A binder at this site on the SEC7 domain of Sec71, an ADP-ribosylation factor guanine nucleotide-exchange factor from Schizosaccharomyces pombe, faced a mixed surface. Its helices and loops set greasy side chains among charged and polar groups, so the problem was to bury the former without leaving the latter short of partners. The binder was a nanobody (VHH), modified in rounds that were each compared with the best design so far, the baseline. All structures and changes in binding came from computation, and none was checked by experiment.

Target sequence: QFENLKHRKKQLQEAIQKFNYKPKEGIKILLSSHFIASKTPTDIAKFLISTEGLDKAVLGEYLGEGNDENIAIMHSFVDHMSFNDIPFVNALRSFLQKFRLPGEAQKIDRFMLKFAEKYIDDNLGVFKNADTAYILAYSIIMLNTDLHSPQVKNRMTCQDFIKNNRGVDDGANLSDSFLTEVYEEIQKN

Starting nanobody: QLQLVESGGGLVQAGGSMRLSCAASRNSDFLYMGWHRQAPGKQRELVAKIIRRFSSYADSVKGRFTISRDNTKNTVYLQMNSLKVEDTAVYYCAALEDINGDLYWGQGTQVTVSS

In silico complex, binder last:
Amino acid sequence: QFENLKHRKKQLQEAIQKFNYKPKEGIKILLSSHFIASKTPTDIAKFLISTEGLDKAVLGEYLGEGNDENIAIMHSFVDHMSFNDIPFVNALRSFLQKFRLPGEAQKIDRFMLKFAEKYIDDNLGVFKNADTAYILAYSIIMLNTDLHSPQVKNRMTCQDFIKNNRGVDDGANLSDSFLTEVYEEIQKN
Amino acid sequence: QLQLVESGGGLVQAGGSMRLSCAASRNSDFLYMGWHRQAPGKQRELVAKIIRRFSSYADSVKGRFTISRDNTKNTVYLQMNSLKVEDTAVYYCAALEDINGDLYWGQGTQVTVSS
């Protein structure tokens, strides 16, 4: 019984290493070894969100693929997160800590749309609609790059950030105090 | 690698119109495209930006300037109407291809508005 548990742990670690190298092959092994209960997007997503040792860049590329199966897996992955009563910046950070965001715009767009929809579903009435959350997520990511890139000489000020986000809430302005809080949170981290 | 080239600047009378163009050296699905300007003795400021499908503008140009993208020509435009002397500046195009990369900048084009 201890030897079976030991063998099972080694099987899992080897399958995780295969996922980190070739994720489609890793998924096949995880299915055939019954670490993933079924090939449904839900069961695959449950494994991916709960498992330590997955390479975050590989996971991000896998979840970001544009075919219907991978999109369904990514949607279920995000649906297993909870953003209820979590400030927007903290929710976005929590989301982006699970994987490394791919660099390609189409993949980022899929992630940001799903994150925005999930955040609004979990926090009704915070913004006028999911488009607001989607645009603000992009603005925060770009602010983070501007404030923390070693190559930037003239960094965006808080007043610049507020001005850059005029009209973002379906034509209305988010409050200056809210945007100031966002800026200060990104600046300190 | 990626190169941005602005064009369309020059001298124009106050109340007039001008269209700036920024051509990219390759067709890319940019995350961000924007126009910035720098007047003599001032810091560079954002004028207009496109983040995916959403455009926004500095308060000083809202209603007068329009940013747009031609998906077929790798080009972003700034249509400037009802120009004022205070719009005089060097106008720079900026673009971001990859969220983990740096902004690319053009060399700028001079716009001079005479009274």
């Amino acid at each position: 019984q201890f030897e079976n548990l030991k063998h099972r742990k080694k099987q899992l670690q080897e399958a995780i290493q295969k996922f980190n190298y070739k994720p489609k092959e890793g998924i096949k092994i995880l299915l055939s070894s019954h670490f993933i209960a079924s090939k449904t997007p839900t069961d695959i997503a449950k494994f991916l969100i709960s498992t330590e040792g997955l390479d975050k860049a590989v996971l991000g590329e896998y979840l970001g693929e544009g075919n219907d199966e991978n999109i369904a897996i990514m949607h279920s992955f995000v649906d297993h997160m909870s953003f209820n009563d979590i400030p927007f910046v903290n929710a976005l950070r929590s989301f982006l800590q699970k994987f490394r965001l791919p660099g390609e715009a189409q993949k980022i767009d899929r992630f940001m749309l799903k994150f925005a929809e999930k955040y609004i579903d979990d926090n009704l009435g915070v913004f006028k609609n999911a488009d607001t959350a989607y645009i603000l997520a992009y603005s925060i990511i770009m602010l983070n790059t501007d404030l923390h890139s070693p190559q930037v000489k003239n960094r965006m000020t808080c007043q610049d950030f507020i001005k850059n986000n005029r009209g973002v809430d379906d034509g209305a302005n988010l409050s200056d105090s809210f945007l100031t809080e966002v800026y200060e949170e990104i600046q300190k981290n | 690698q990626l190169q941005l080239v602005e064009s369309g600047g020059g001298l124009v009378q106050a109340g007039g119109s001008m269209r700036l163009s920024c051509a990219a050296s390759r067709n890319s699905d940019f995350l961000y495209m924007g126009w910035h300007r720098q007047a003599p003795g001032k810091q560079r400021e954002l004028v207009a930006k496109i983040i995916r499908r959403f455009s926004s503008y500095a308060d000083s140009v809202k209603g007068r300037f329009t940013i747009s993208r031609d998906n077929t020509k790798n080009t972003v435009y700034l249509q400037m109407n009802s120009l004022k002397v205070e719009d005089t500046a060097v106008y720079y195009c900026a673009a971001l291809e990859d969220i983990n990369g740096d902004l690319y900048w053009g060399q700028g084009t001079q716009v001079t508005v005479s009274s």

Numbering ran sequentially along each chain, not by an antibody scheme, and every substitution was in the binder.

Round 1 tried F54H+S56N in CDR2, and predicted affinity stayed about the same. Neither the starting design nor this variant could be placed reliably on the target, so there were no contacts to compare.

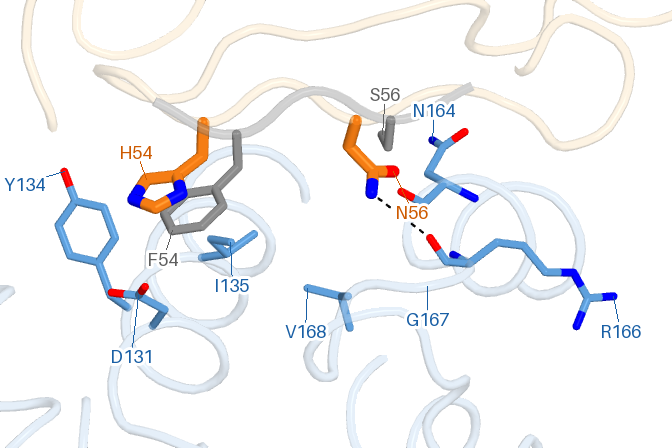
F54H+S56N with target D131, Y134, I135, N164 and R166, showing old side chains in gray, new ones in orange and target residues in blue. Here and below, any dashes link polar atoms that lie close in one sampled model; the text counts only contacts that most of the models share.

In round 2, N100D in CDR3 left predicted affinity essentially unchanged. Trading an amide for a similarly sized carboxylate added a negative charge, but the binding mode remained undefined.

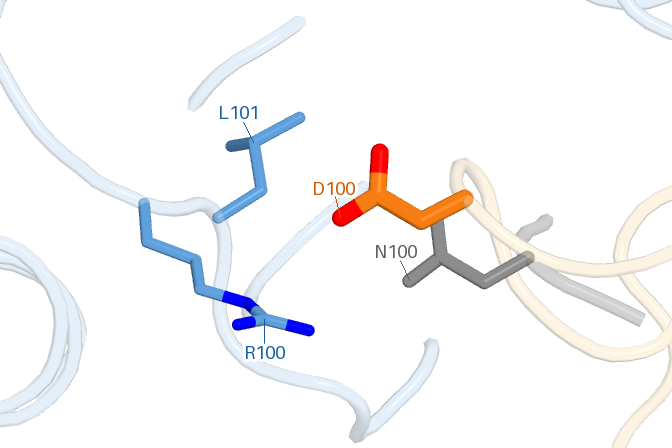
N100D with target R100 and L101.

S28V+F54H, in round 3, made no appreciable difference to predicted affinity. A small hydrophobic group in CDR1, alongside the CDR2 histidine, still yielded no trustworthy complex.

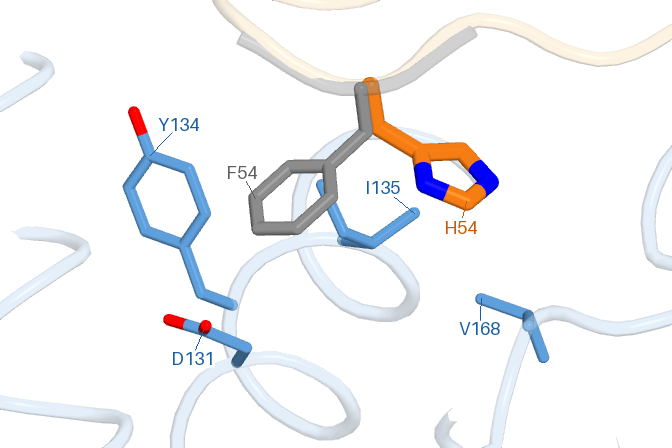
F54H with target D131, Y134, I135 and V168.

Round 4 introduced I51F, and predicted affinity held level. An aromatic ring in place of this branched CDR2 side chain did not settle where the nanobody sat.

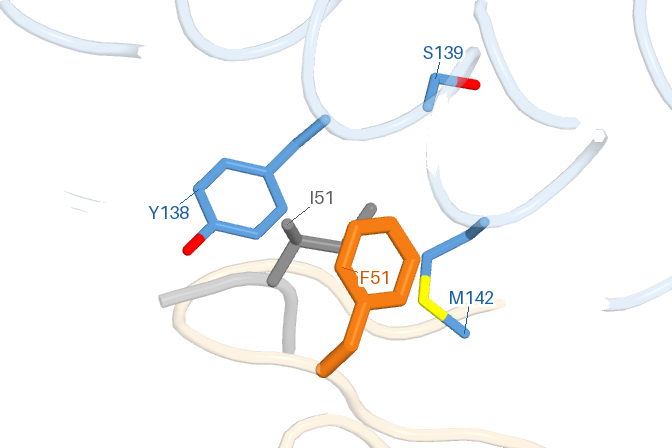
I51F with target Y138, S139 and M142.

With F54H alone in round 5, predicted affinity again matched the start. The placement was still uncertain, and the starting design remained the baseline.

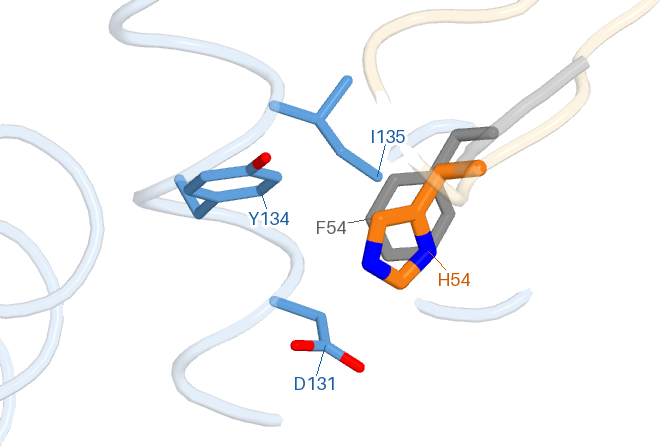
F54H with target D131, Y134 and I135.

Round 6 tried F54Y+S56H, and predicted affinity increased. A defined complex emerged, in which binder Y54 lay against target D131, Y134 and I135 and hydrogen-bonded to the aspartate. Binder H56 rested on target N164 and hydrogen-bonded to the backbone of both that residue and target R166. Rings bearing polar groups plausibly helped orient CDR2 by combining packing with directional bonds, although neither substitution was tested alone. Both entered the baseline.

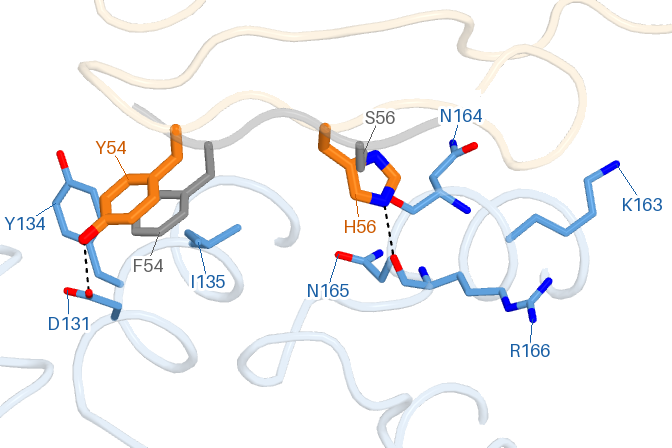
F54Y+S56H with target D131, Y134, I135, N164 and R166.

L31F+E97K followed in round 7, with little effect on predicted affinity. In CDR1, binder L31 had touched target A105, I108 and Y138, and phenylalanine kept the latter two. In CDR3, binder E97 had lacked a stable partner, and lysine only grazed target G103, A105 and I108. CDR2 also shifted, with binder Y54 replacing H56 as the hydrogen-bond partner of the target R166 backbone. The pair was not kept.

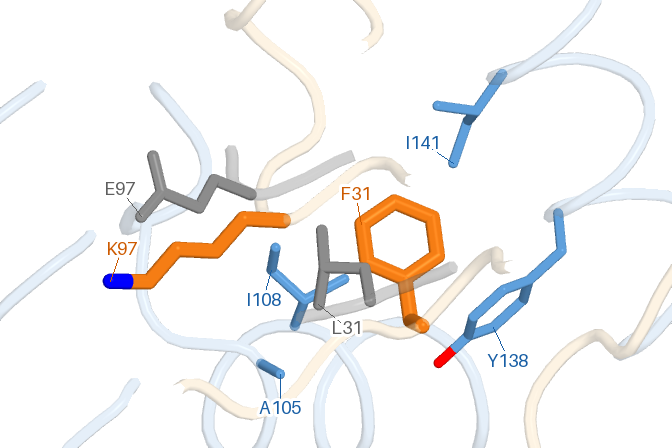
L31F+E97K with target A105, I108, Y138 and I141.

Round 8 combined Y54H+N100Y, and predicted affinity was about equal to the baseline's. Histidine stayed against target Y134 and I135 but lost the tyrosine's contact and hydrogen bond with target D131. Binder N100 had made no lasting contact, whereas Y100 lay against target R100 and L101 and hydrogen-bonded to the backbone of target F99 and L101. A gain in CDR3 may have offset a loss in CDR2, but the pair could not establish that. The baseline stood.

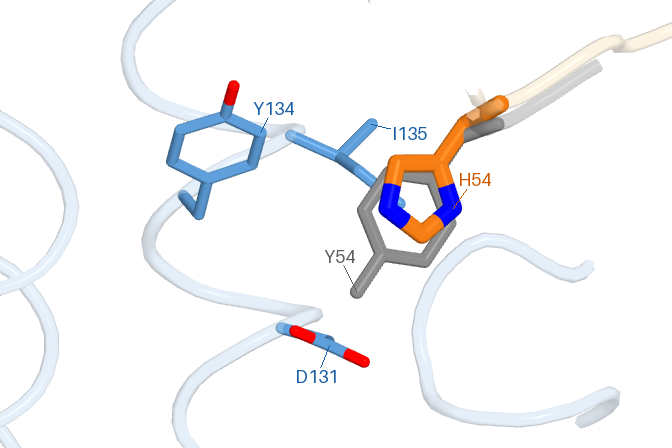
Y54H with target D131, Y134 and I135.

In round 9, L31M+Y32V in CDR1 neither increased nor decreased predicted affinity noticeably. Methionine retained target I108 and Y138 while giving up A105, and valine reached target M142 as the tyrosine had. This suggested that a smaller hydrophobic side chain could serve at binder position 32. Neither substitution was carried forward.

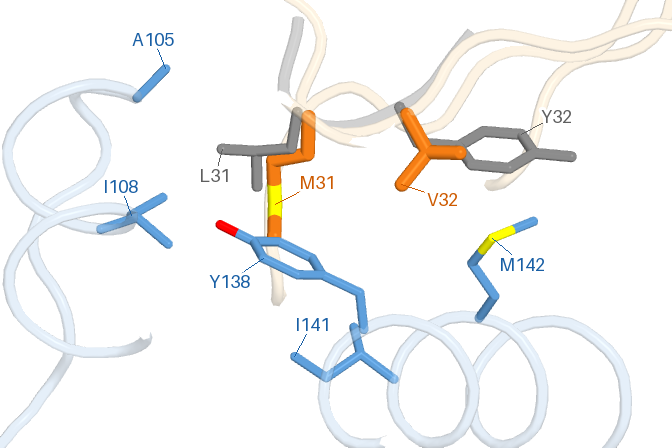
L31M+Y32V with target A105, I108, Y138 and M142.

R52Y+H56D, in round 10, left predicted affinity roughly where it was. Binder R52 had formed a salt bridge with target D109, while tyrosine simply leaned on target A105, Q106 and D109. Aspartate at binder position 56 lost the histidine's hold on target N164 and R166. Elsewhere, binder Q43 gained a hydrogen bond to target T157 and binder R44 a salt bridge to target D146, which may have compensated, although binder D29 also came near the like charge of target E104. The pair was set aside.

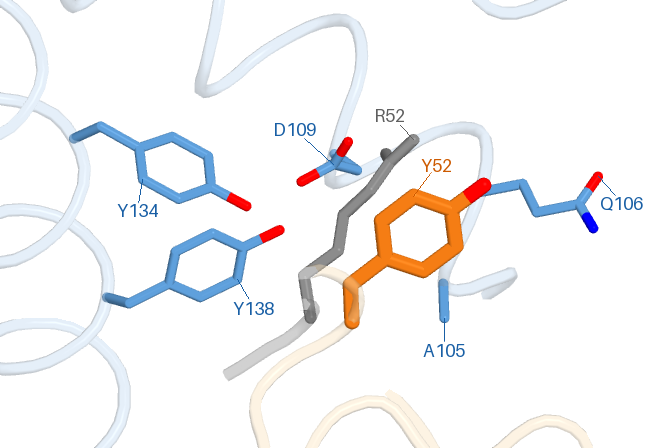
R52Y with target A105, Q106, D109 and Y134.

Round 11 tested H56N, with no clear change in predicted affinity. Asparagine preserved the hydrogen bond to the target R166 backbone but not the contacts with target N164, and packing elsewhere showed both gains and losses. An amide apparently could do part of the imidazole's job. The baseline kept its histidine.

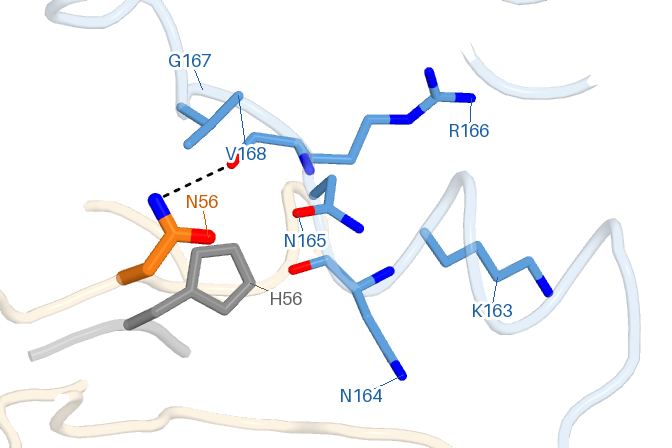
H56N with target N164, N165 and R166.

Round 12 brought N100Y+G101V into CDR3, and predicted affinity increased greatly. Where asparagine had found no consistent partner, binder Y100 settled against target R100 and L101 and hydrogen-bonded to the latter's backbone. Binder V101, like the glycine before it, only brushed target T145.

The new contacts were the tyrosine's, and a broad ring suited a leucine and the aliphatic stem of an arginine. Yet N100Y had brought no net gain alongside Y54H in round 8. Either Y54H had masked its benefit, or valine contributed here, perhaps by stiffening the loop, or both. The credit therefore went to the pair, which joined the baseline.

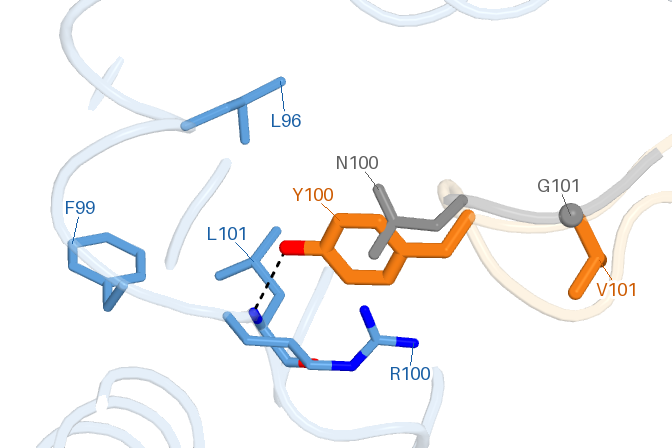
N100Y+G101V with target L96, F99, R100 and L101.

With L31M+D102H in round 13, predicted affinity decreased sharply. Binder L31 had nestled among target A105, I108 and Y138, while binder D102 in CDR3 had touched target T145 and hydrogen-bonded to target S149. The variant no longer had a dependable position on the target. Because L31M had been tolerated in round 9, loss of the aspartate was the likelier cause, though that earlier design differed at other positions too. The pair was discarded.

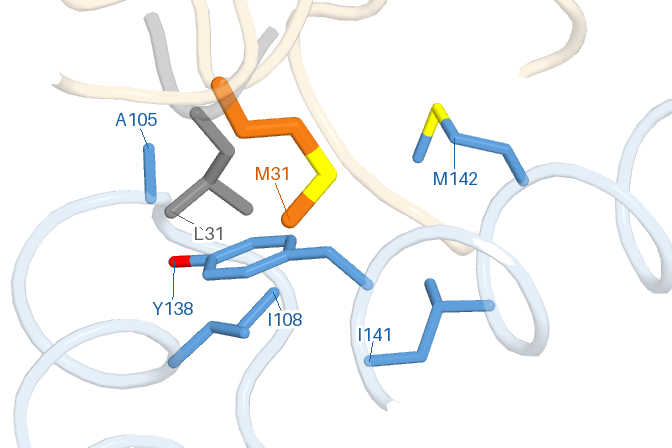
L31M with target A105, I108 and Y138.

K49N in CDR2, tried in round 14, kept predicted affinity about level. The lysine had hydrogen-bonded to the backbone of target N164, and the shorter asparagine made no persistent contact. Meanwhile binder R53 gained a salt bridge with target D109, and binder Y54 recovered its packing and hydrogen bond with target D131, which had lapsed in the current baseline. These gains may have balanced the loss. Lysine was retained.

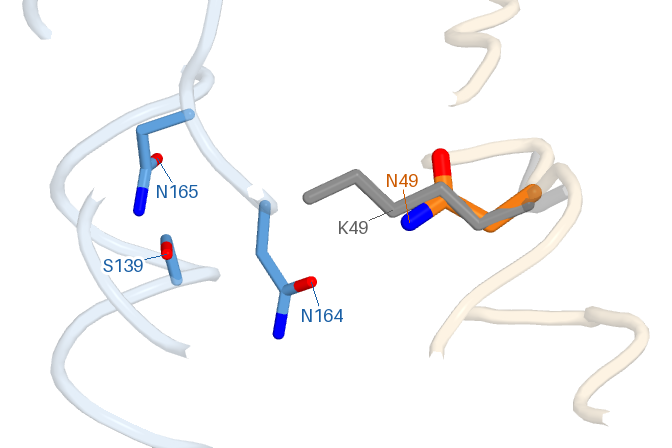
K49N with target S139, N164 and N165.

Round 15 tried Y32W+I99F and produced a large decrease in predicted affinity. Binder Y32 had covered target M142, and binder I99 in CDR3 had fitted against target L96, L101 and I141. With both side chains enlarged, no credible complex remained. Crowding at these hydrophobic contacts was a reasonable inference, but either substitution or both could have been responsible. Neither was kept.

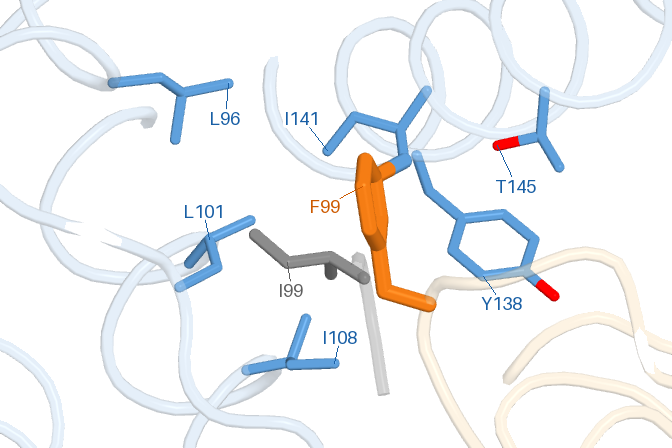
I99F with target L96, L101, I108, Y138 and I141.

In round 16, M33V in CDR1 increased predicted affinity. Neither methionine nor valine made sustained contact with the target, so the contacts did not explain the result. A shorter, beta-branched residue might have altered the nanobody's own packing and steadied its neighbors L31 and Y32, but this was conjecture. The substitution was adopted.

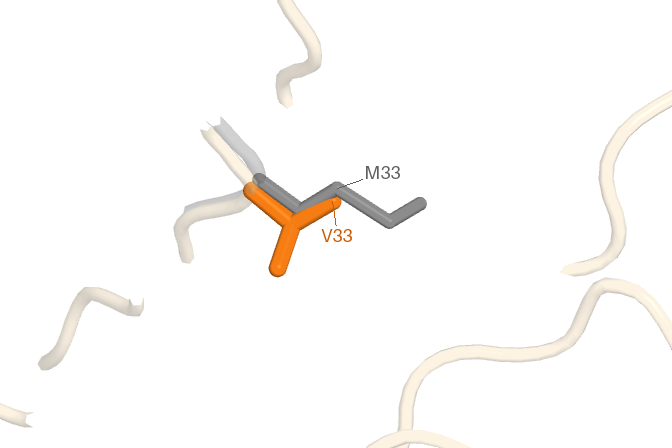
M33V, with no target residue near enough to be drawn.

The best design overall carried M33V+F54Y+S56H+N100Y+G101V. Its predicted affinity was far higher than that of the start, and its interface was modelled with confidence.

Final nanobody: QLQLVESGGGLVQAGGSMRLSCAASRNSDFLYVGWHRQAPGKQRELVAKIIRRYSHYADSVKGRFTISRDNTKNTVYLQMNSLKVEDTAVYYCAALEDIYVDLYWGQGTQVTVSS

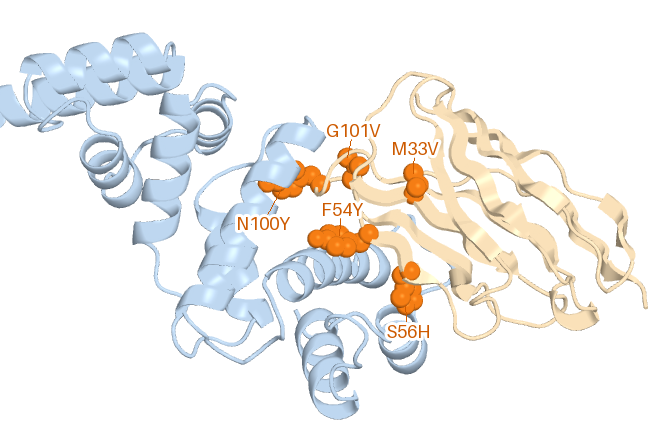
The whole final complex, with the target in pale blue, the binder in pale orange and side chains that differ from the start as orange spheres.

For this target, the predictions favored a hydrophobic center supplied by all three CDRs. Binder L31 met target A105, I108 and Y138, with binder I51 also on that tyrosine. Binder Y32, L96 and L103 gathered around target M142, and binder I99 met target L101 and I141. Binder position 31 tolerated phenylalanine or methionine in some pairs, and position 32 tolerated valine, without benefit. The largest predicted gain came with tyrosine at binder position 100, against target R100 and L101, accompanied by valine at 101.

Around that center, the predictions favored side chains able to pack and form polar bonds. Tyrosine at binder position 54, on target I135, was favored together with histidine at 56, which reached target N164 and the R166 backbone and could be replaced by asparagine at no clear cost. Binder D102 hydrogen-bonded to target S149, and binder R52 and framework D59 formed salt bridges with target D109 and R166, respectively. Binder K49 and R52 appeared replaceable when other contacts formed. Away from direct contact, valine was preferred to methionine at binder position 33.

The predictions argued against enlarging binder positions 32 and 99 together, and against L31M+D102H. Until those pairs are separated, the choices they favor are nothing bulkier than tyrosine at 32, isoleucine at 99, and leucine and aspartate left in place at 31 and 102.